# Reading a nanobody interface on a DUF2845 protein

A tryptophan at the end of a helix, just ahead of a short loop, marked the site explored here on a DUF2845 domain-containing protein from Hyphomicrobiales. The binder was a nanobody. All structures and outcomes were computed predictions, and real binding may differ.

Target sequence: MLLAISAAWLGFKALRNLSRKQALTRRREELIGKYGQEVAEEILAGKVWQGMSEPQLLDSWGSPVEVGREVIRNKVKETWKYGQTGKNRFLNRVYLENGIVIGWKN

Starting nanobody: EVQLQASGGGLVQPGGSLRLSCAASGIFDNILWASWYRQAPGKQREVVATIMGNGNTYYQDSVEGRFTISRDMAKNTVYLQMNSLKPEDTAVYFCNALFQGPYPRFYWGQGTQVTVSS

Predicted complex (target, then binder):
Amino acid sequence: MLLAISAAWLGFKALRNLSRKQALTRRREELIGKYGQEVAEEILAGKVWQGMSEPQLLDSWGSPVEVGREVIRNKVKETWKYGQTGKNRFLNRVYLENGIVIGWKN
Amino acid sequence: EVQLQASGGGLVQPGGSLRLSCAASGIFDNILWASWYRQAPGKQREVVATIMGNGNTYYQDSVEGRFTISRDMAKNTVYLQMNSLKPEDTAVYFCNALFQGPYPRFYWGQGTQVTVSS
């Protein structure tokens, strides 16, 4: 009984770990297909950089909690806000101009 | 696509209690950070409560003292215990969470309806 339960528990852990590795491999292959290897690695690392596109930001950090948007002199300025910690407080803000990341504030 | 599932909503009378749950699939490890939001018909979505990586919490003024956010690291689940419910708490409740795992990004859950009515 105890050995059978222990073996089942260890087998369960091994299956979970394999599933996680397979999920990561599929995600890496998907991103490489979209953007090439160099960009895919940056996205997998959860990075943000100047020149990053909106689809890349979505792939890196996911959908934001809130988007502030302004149109000023034919420029669309957006602030993508993540990790809300208060009514108007967020862990991270990413600034975009015309769909391109121009900066961020942590 | 992976999504969180919020559950535990329902119809209750004023003064009643509900416990909401938000869980992810088994390929994610620990919940590192999470928030509950709510959206009433015709209103903007608003943050209700947050639990942060260090365990610190935030509550909207209107729910502080009545609602409690918590997490169970072993079950990869975030909870919202809602006590002393009022009609103005009626809304669809959503969760947003950051998990440790192969996809370290923010995920949104589908909502669960909470209705407080006499």

Numbering is sequential along each chain, rather than by an antibody scheme. The tryptophan, target W61, met the nanobody's CDR3, as did target L24 and R27 on another helix. CDR1 reached target R20, while CDR1, CDR2 and framework residues shared the target's G83–G86 loop.

Each mutant was built on the best design so far, the incumbent, and compared with it. All substitutions were in the nanobody.

## 1. D29Y

In CDR1, D29 formed a salt bridge with target R20. With tyrosine there, the mutant was predicted to bind worse and was dropped. It had no reliable pose, so the cause was uncertain, though a bulky ring may have suited this loop position poorly.

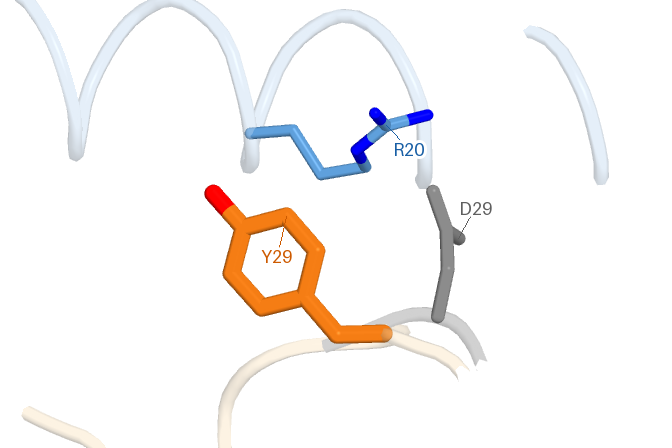
D29Y is overlaid on the earlier pose near target R20, with the old side chain gray, the new one orange and target residues blue. Here and below, any dashes link polar atoms that lie close in one sampled model; the description keeps to bonds found in a majority of the models.

## 2. I27A+Y103D

I27 in CDR1 rested against target R20, and Y103 in CDR3 against target R27. The pair was predicted to bind worse, leaving the starting design in place. No clear pose emerged. Both substitutions removed packing surface, and either could have been responsible.

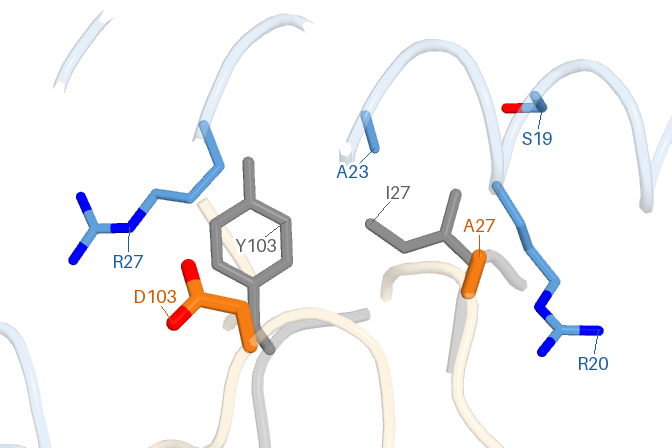
I27A+Y103D is overlaid on the earlier pose beside target R20, A23 and R27.

## 3. I27V+R105M

I27 touched target R20, while R105 in CDR3 lay against target W61, close to the positive charge of target R27. Predicted binding worsened, and the mutant could not be placed confidently. Any relief of charge repulsion was apparently too little to offset the pair's costs.

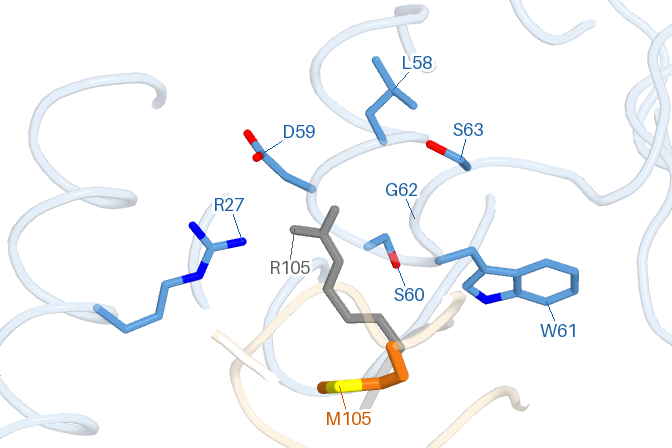
R105M is shown with target R27 and L58–S63.

## 4. P102Y

P102 in CDR3 contacted target L24. The tyrosine mutant was predicted to bind better and became the incumbent. Y102 met the same leucine, perhaps covering its nonpolar surface more fully than proline had.

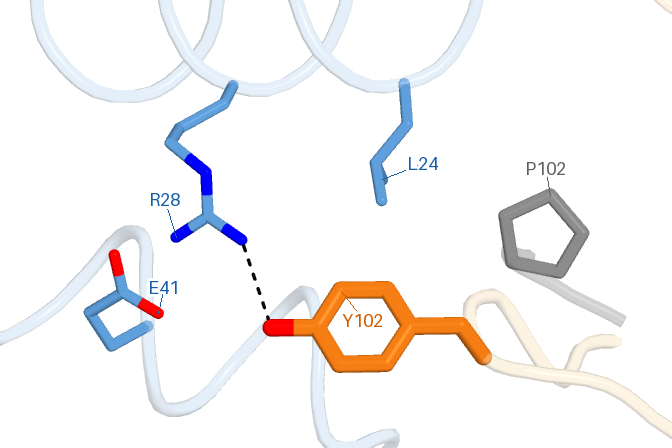
P102Y is shown in the new pose with target L24, R28 and E41.

## 5. I27Q+R105S

I27 now both touched target R20 and hydrogen-bonded to it through its own backbone. R105 still lay on target W61, near target R27. This combination was predicted to bind far worse and was discarded. Without a dependable pose, lost packing at either position was only a plausible explanation.

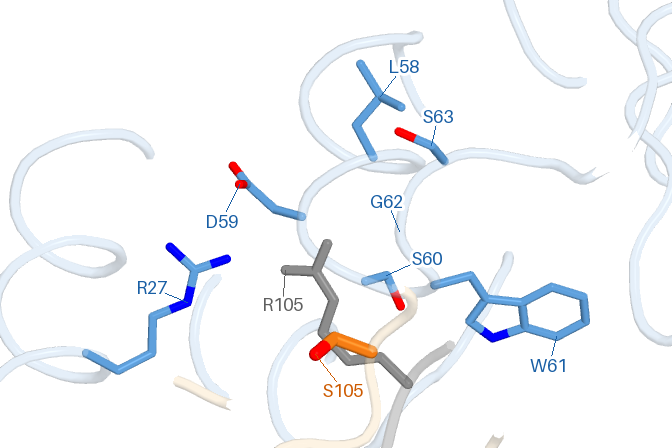
R105S is overlaid on the earlier pose near target R27 and L58–S63.

## 6. F28D+F106K

F28 only grazed target R20. F106 in CDR3 sat against target Y82 and G83 and shared a backbone hydrogen bond with target W61. Binding was predicted to be far worse, and no convincing pose was found. Trading aromatic rings for charges may have disrupted the interface or the nanobody's own loops.

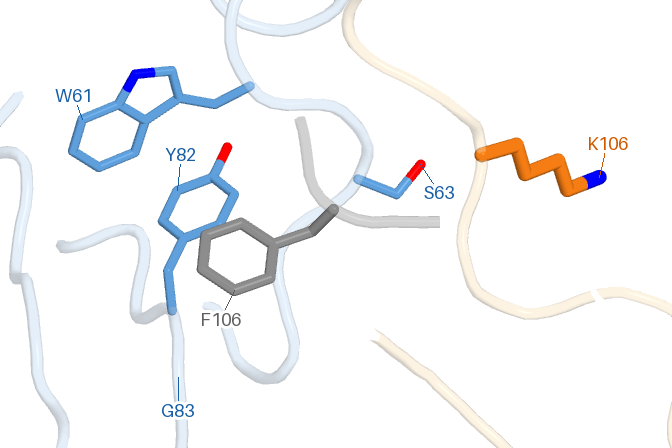
F106K is overlaid on the earlier pose with target W61, S63, Y82 and G83.

## 7. F106N

This substitution replaced only the ring lying against target Y82 and G83. It was predicted to bind worse, so the incumbent stayed. N106 kept the backbone bond to target W61 and added a hydrogen bond to the target's S63 backbone. However, the pose shifted, parting nanobody W33, Y37 and M52 from target Q84, V65 and T85, respectively. The ring probably helped seat the whole binding face.

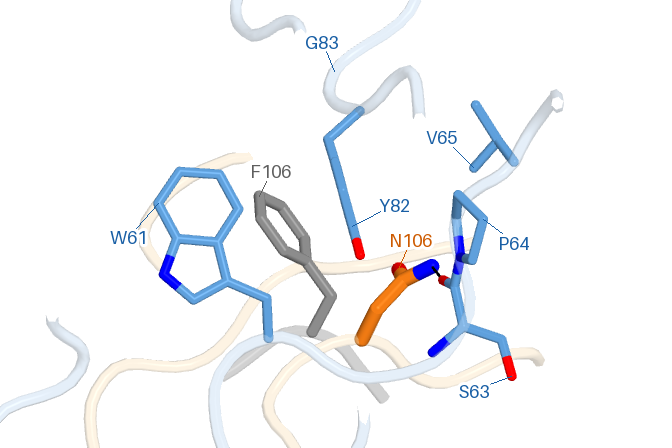
F106N is shown among target W61, S63, V65, Y82 and G83.

## 8. Y58H

Y58 in CDR2 covered target T85 and G86 and hydrogen-bonded to the backbone of target K87. Histidine was predicted to bind far worse, with no trustworthy pose. Its smaller, more polar ring may have covered this loop inadequately.

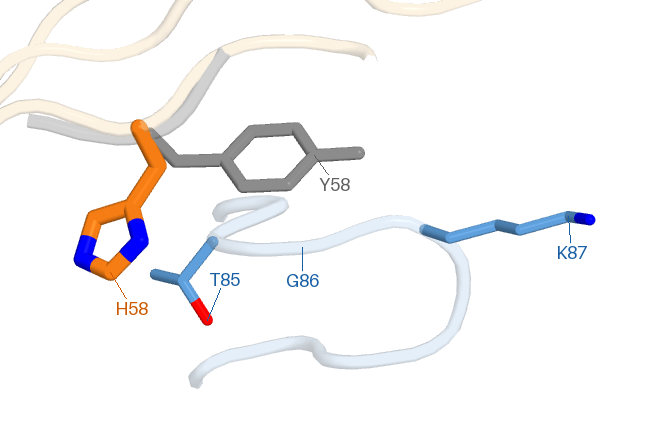
Y58H is overlaid on the earlier pose beside target T85, G86 and K87.

## 9. D29S+L32K

D29 held its salt bridge to target R20, whereas L32, also in CDR1, had no consistent target contact. The mutant was predicted to bind better, and both substitutions were carried forward. Neither new residue steadily touched the target. Elsewhere, nanobody Y103 gained contact with target I43 and a hydrogen bond to the target's D59 backbone, and nanobody R105 no longer sat close to target R27. The benefit seemed indirect and could not be assigned to either substitution.

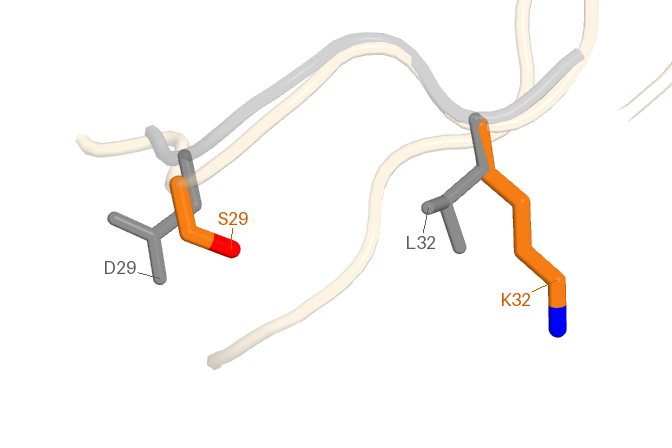
D29S+L32K is shown in the new pose, with no target residue near enough to draw.

## 10. R105I

R105 now hydrogen-bonded to the backbone of target L58 and D59 while resting on target W61. Predicted binding was worse with isoleucine, and arginine stayed. I105 made no lasting contact, and the nanobody shifted, losing framework contacts with target V65. A short, branched hydrocarbon presumably could not replace arginine's reach and hydrogen-bond donors.

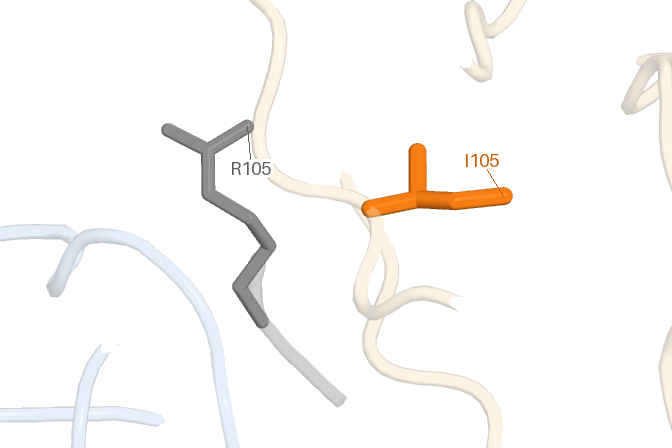
R105I is shown in the new pose, with no target residue within drawing range.

## 11. Y102G

Y102 lay against target L24. The glycine mutant was predicted to bind worse and was set aside. G102 merely brushed the leucine, and nanobody R105 again approached target R27. Together with the proline comparison, this suggested that a large side chain was useful here.

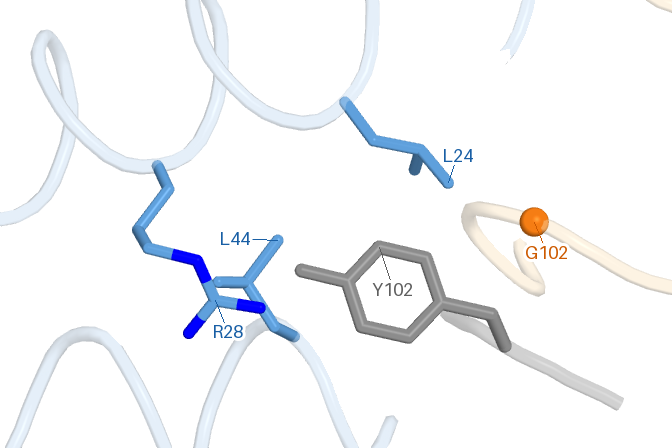
Y102G is shown with target L24, R28 and L44.

## 12. W33F

W33 in CDR1 touched target G83, Q84 and L91. Phenylalanine was predicted to bind better and entered the incumbent. F33 preserved those contacts and added target T85, suggesting that the smaller ring fitted the loop more closely.

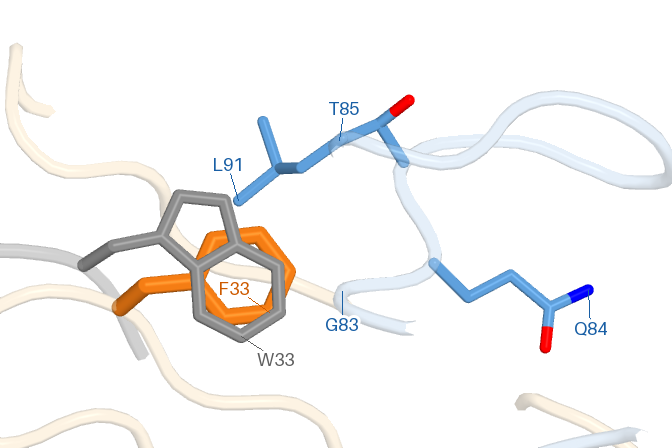
W33F is shown against target G83, Q84, T85 and L91.

## 13. F106L

F106 still met target Y82 and G83, with its backbone bonded to target W61. The leucine mutant was predicted to bind worse. L106 lost these contacts and settled against target S63 and V65 as the pose moved. Hydrophobicity alone seemed insufficient, and the ring's flat shape probably mattered.

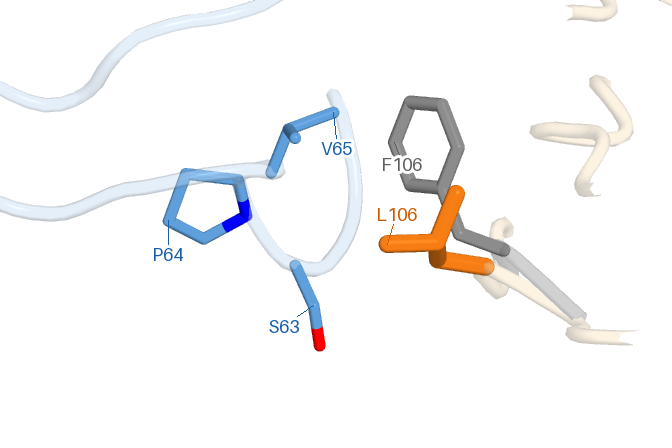
F106L is shown in the new pose beside target S63, P64 and V65.

## 14. F106N

Asparagine was tried again, on the updated incumbent, where F106 had the same target partners. This time it was predicted to bind far worse. N106 bonded to the target's S63 backbone but not to target W61. Nanobody Y37 left target V65, and nanobody Y58 and W108 lost their hydrogen bonds to the target backbone. Removing the ring again appeared to unsettle distant contacts.

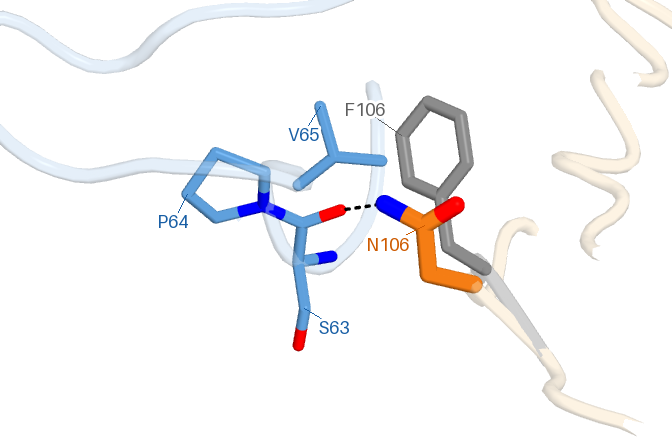
F106N is shown in the new pose with target S63, P64 and V65.

## 15. Y103R

Y103 lay against target R27 and L44, hydrogen-bonding to that arginine and to the target's D59 backbone. Predicted binding became far worse, and tyrosine was retained. R103 still touched target L44, but it lost the hydrogen bonds and placed a positive charge beside target R27, where repulsion was likely.

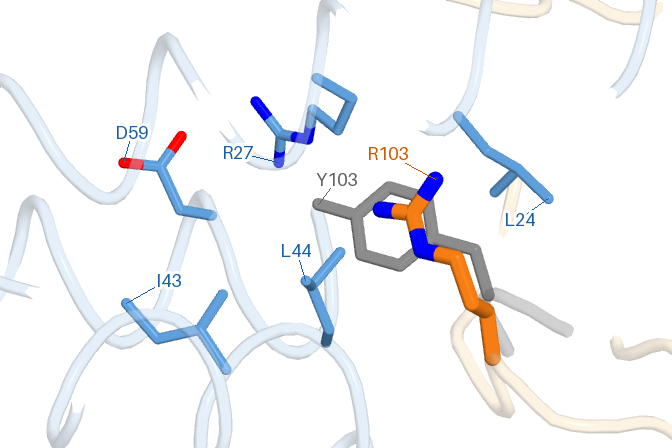
Y103R is shown among target L24, R27, I43, L44 and D59.

## 16. I27Y

I27 contacted target R20 and A23. The mutant was predicted to bind about as well as the incumbent, which was kept. Y27 touched target R20 and L24, apparently exchanging one patch of the helix for a comparable one.

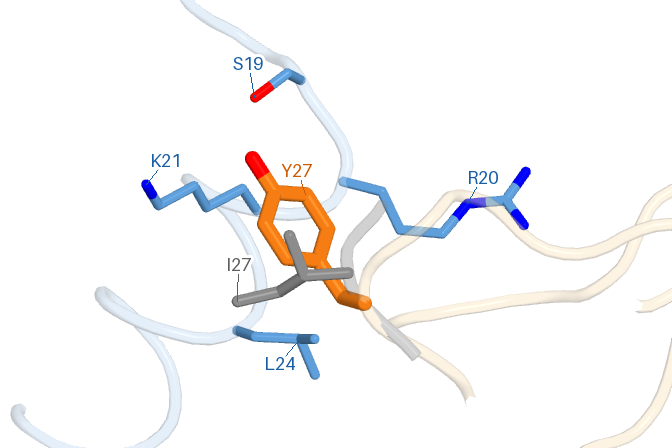
I27Y is shown in the new pose with target S19, R20, K21 and L24.

## 17. Y58W

Y58 lay over target T85 and G86, bonded to the target's K87 backbone. Tryptophan left predicted binding essentially unchanged and was not adopted. W58 kept the packing without the hydrogen bond, suggesting that a broad aromatic surface could suffice.

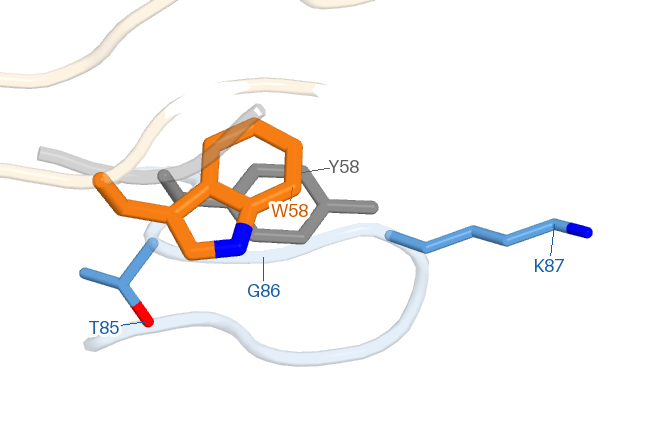
Y58W is shown beside target T85, G86 and K87.

## 18. F33Y+F106N

F33 contacted target G83–T85 and L91, while F106 engaged target W61, Y82 and G83. Together the substitutions were predicted to bind far worse. In a shifted pose, Y33 hydrogen-bonded to target N92, and N106 only skimmed target G62–V65. Since F106N alone had fared similarly, it probably explained much of the loss, leaving the effect of F33Y unknown.

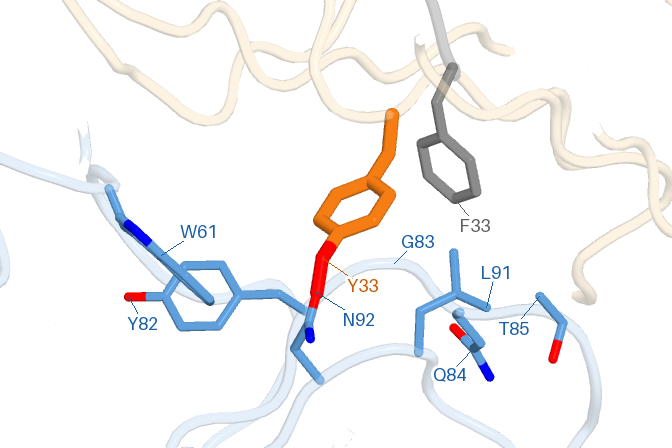
F33Y is shown with target W61, Y82–T85, L91 and N92.

## 19. I27R+Y58D

I27 rested on target R20 and A23, and Y58 engaged target T85–K87. This mutant was predicted to bind worse and was dropped. R27 on the nanobody found no stable partner, while D58 formed a salt bridge with target R89. That bridge apparently could not repay the lost packing, though the substitutions were not separated.

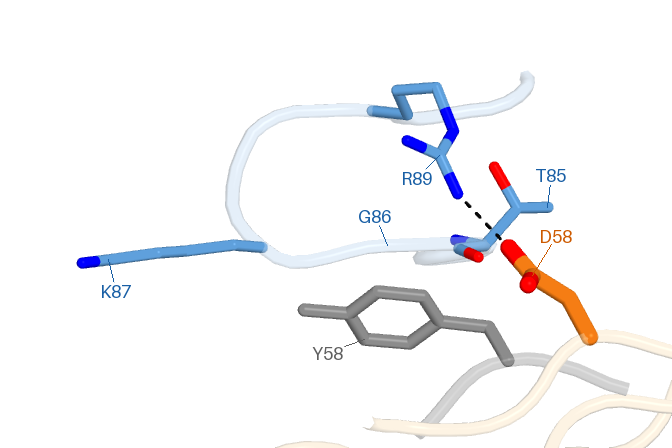
Y58D is shown with target T85, G86, K87 and R89.

## The resulting design

The best design carried D29S+L32K+W33F+P102Y. It was predicted to bind far better than the starting nanobody, with moderate confidence in its modelled interface.

Final nanobody: EVQLQASGGGLVQPGGSLRLSCAASGIFSNIKFASWYRQAPGKQREVVATIMGNGNTYYQDSVEGRFTISRDMAKNTVYLQMNSLKPEDTAVYFCNALFQGYYPRFYWGQGTQVTVSS

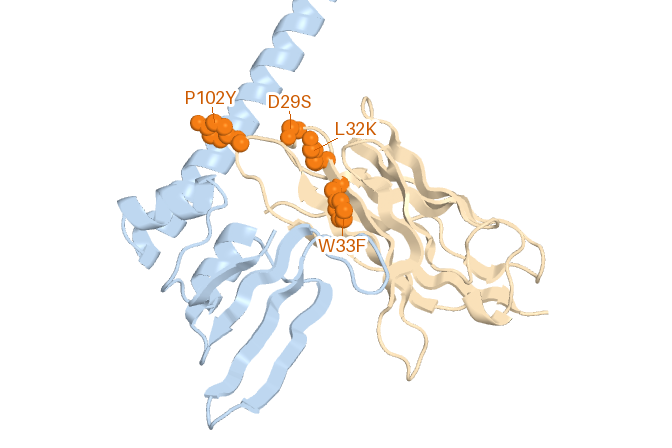
The whole final complex is shown with the target pale blue, the nanobody pale orange and the substituted side chains as orange spheres.

## What this target wants from a binder

In CDR3, the predictions favored phenylalanine at 106, lying on target Y82 and G83 with its backbone bonded to target W61. They also favored tyrosine at 102 over target L24, tyrosine at 103 beside target R27, and arginine at 105 reaching the target backbone despite a nearby like charge.

Around the target's G83–K87 loop, they favored phenylalanine over tryptophan at 33 and a large aromatic, tyrosine or tryptophan, at 58. Nanobody S35, Y37, V47 and T50 met target Q84, and nanobody Y37, R45 and W108 met target V65, but these positions went untested. Position 27 accepted isoleucine or tyrosine, and the salt bridge to target R20 was dispensable when S29 came with K32.

The predictions argued against tyrosine at 29, histidine at 58, glycine at 102, arginine at 103, isoleucine at 105 and losing the ring at 106. New polar contacts did not compensate in mutants that gave up well-fitted aromatic packing.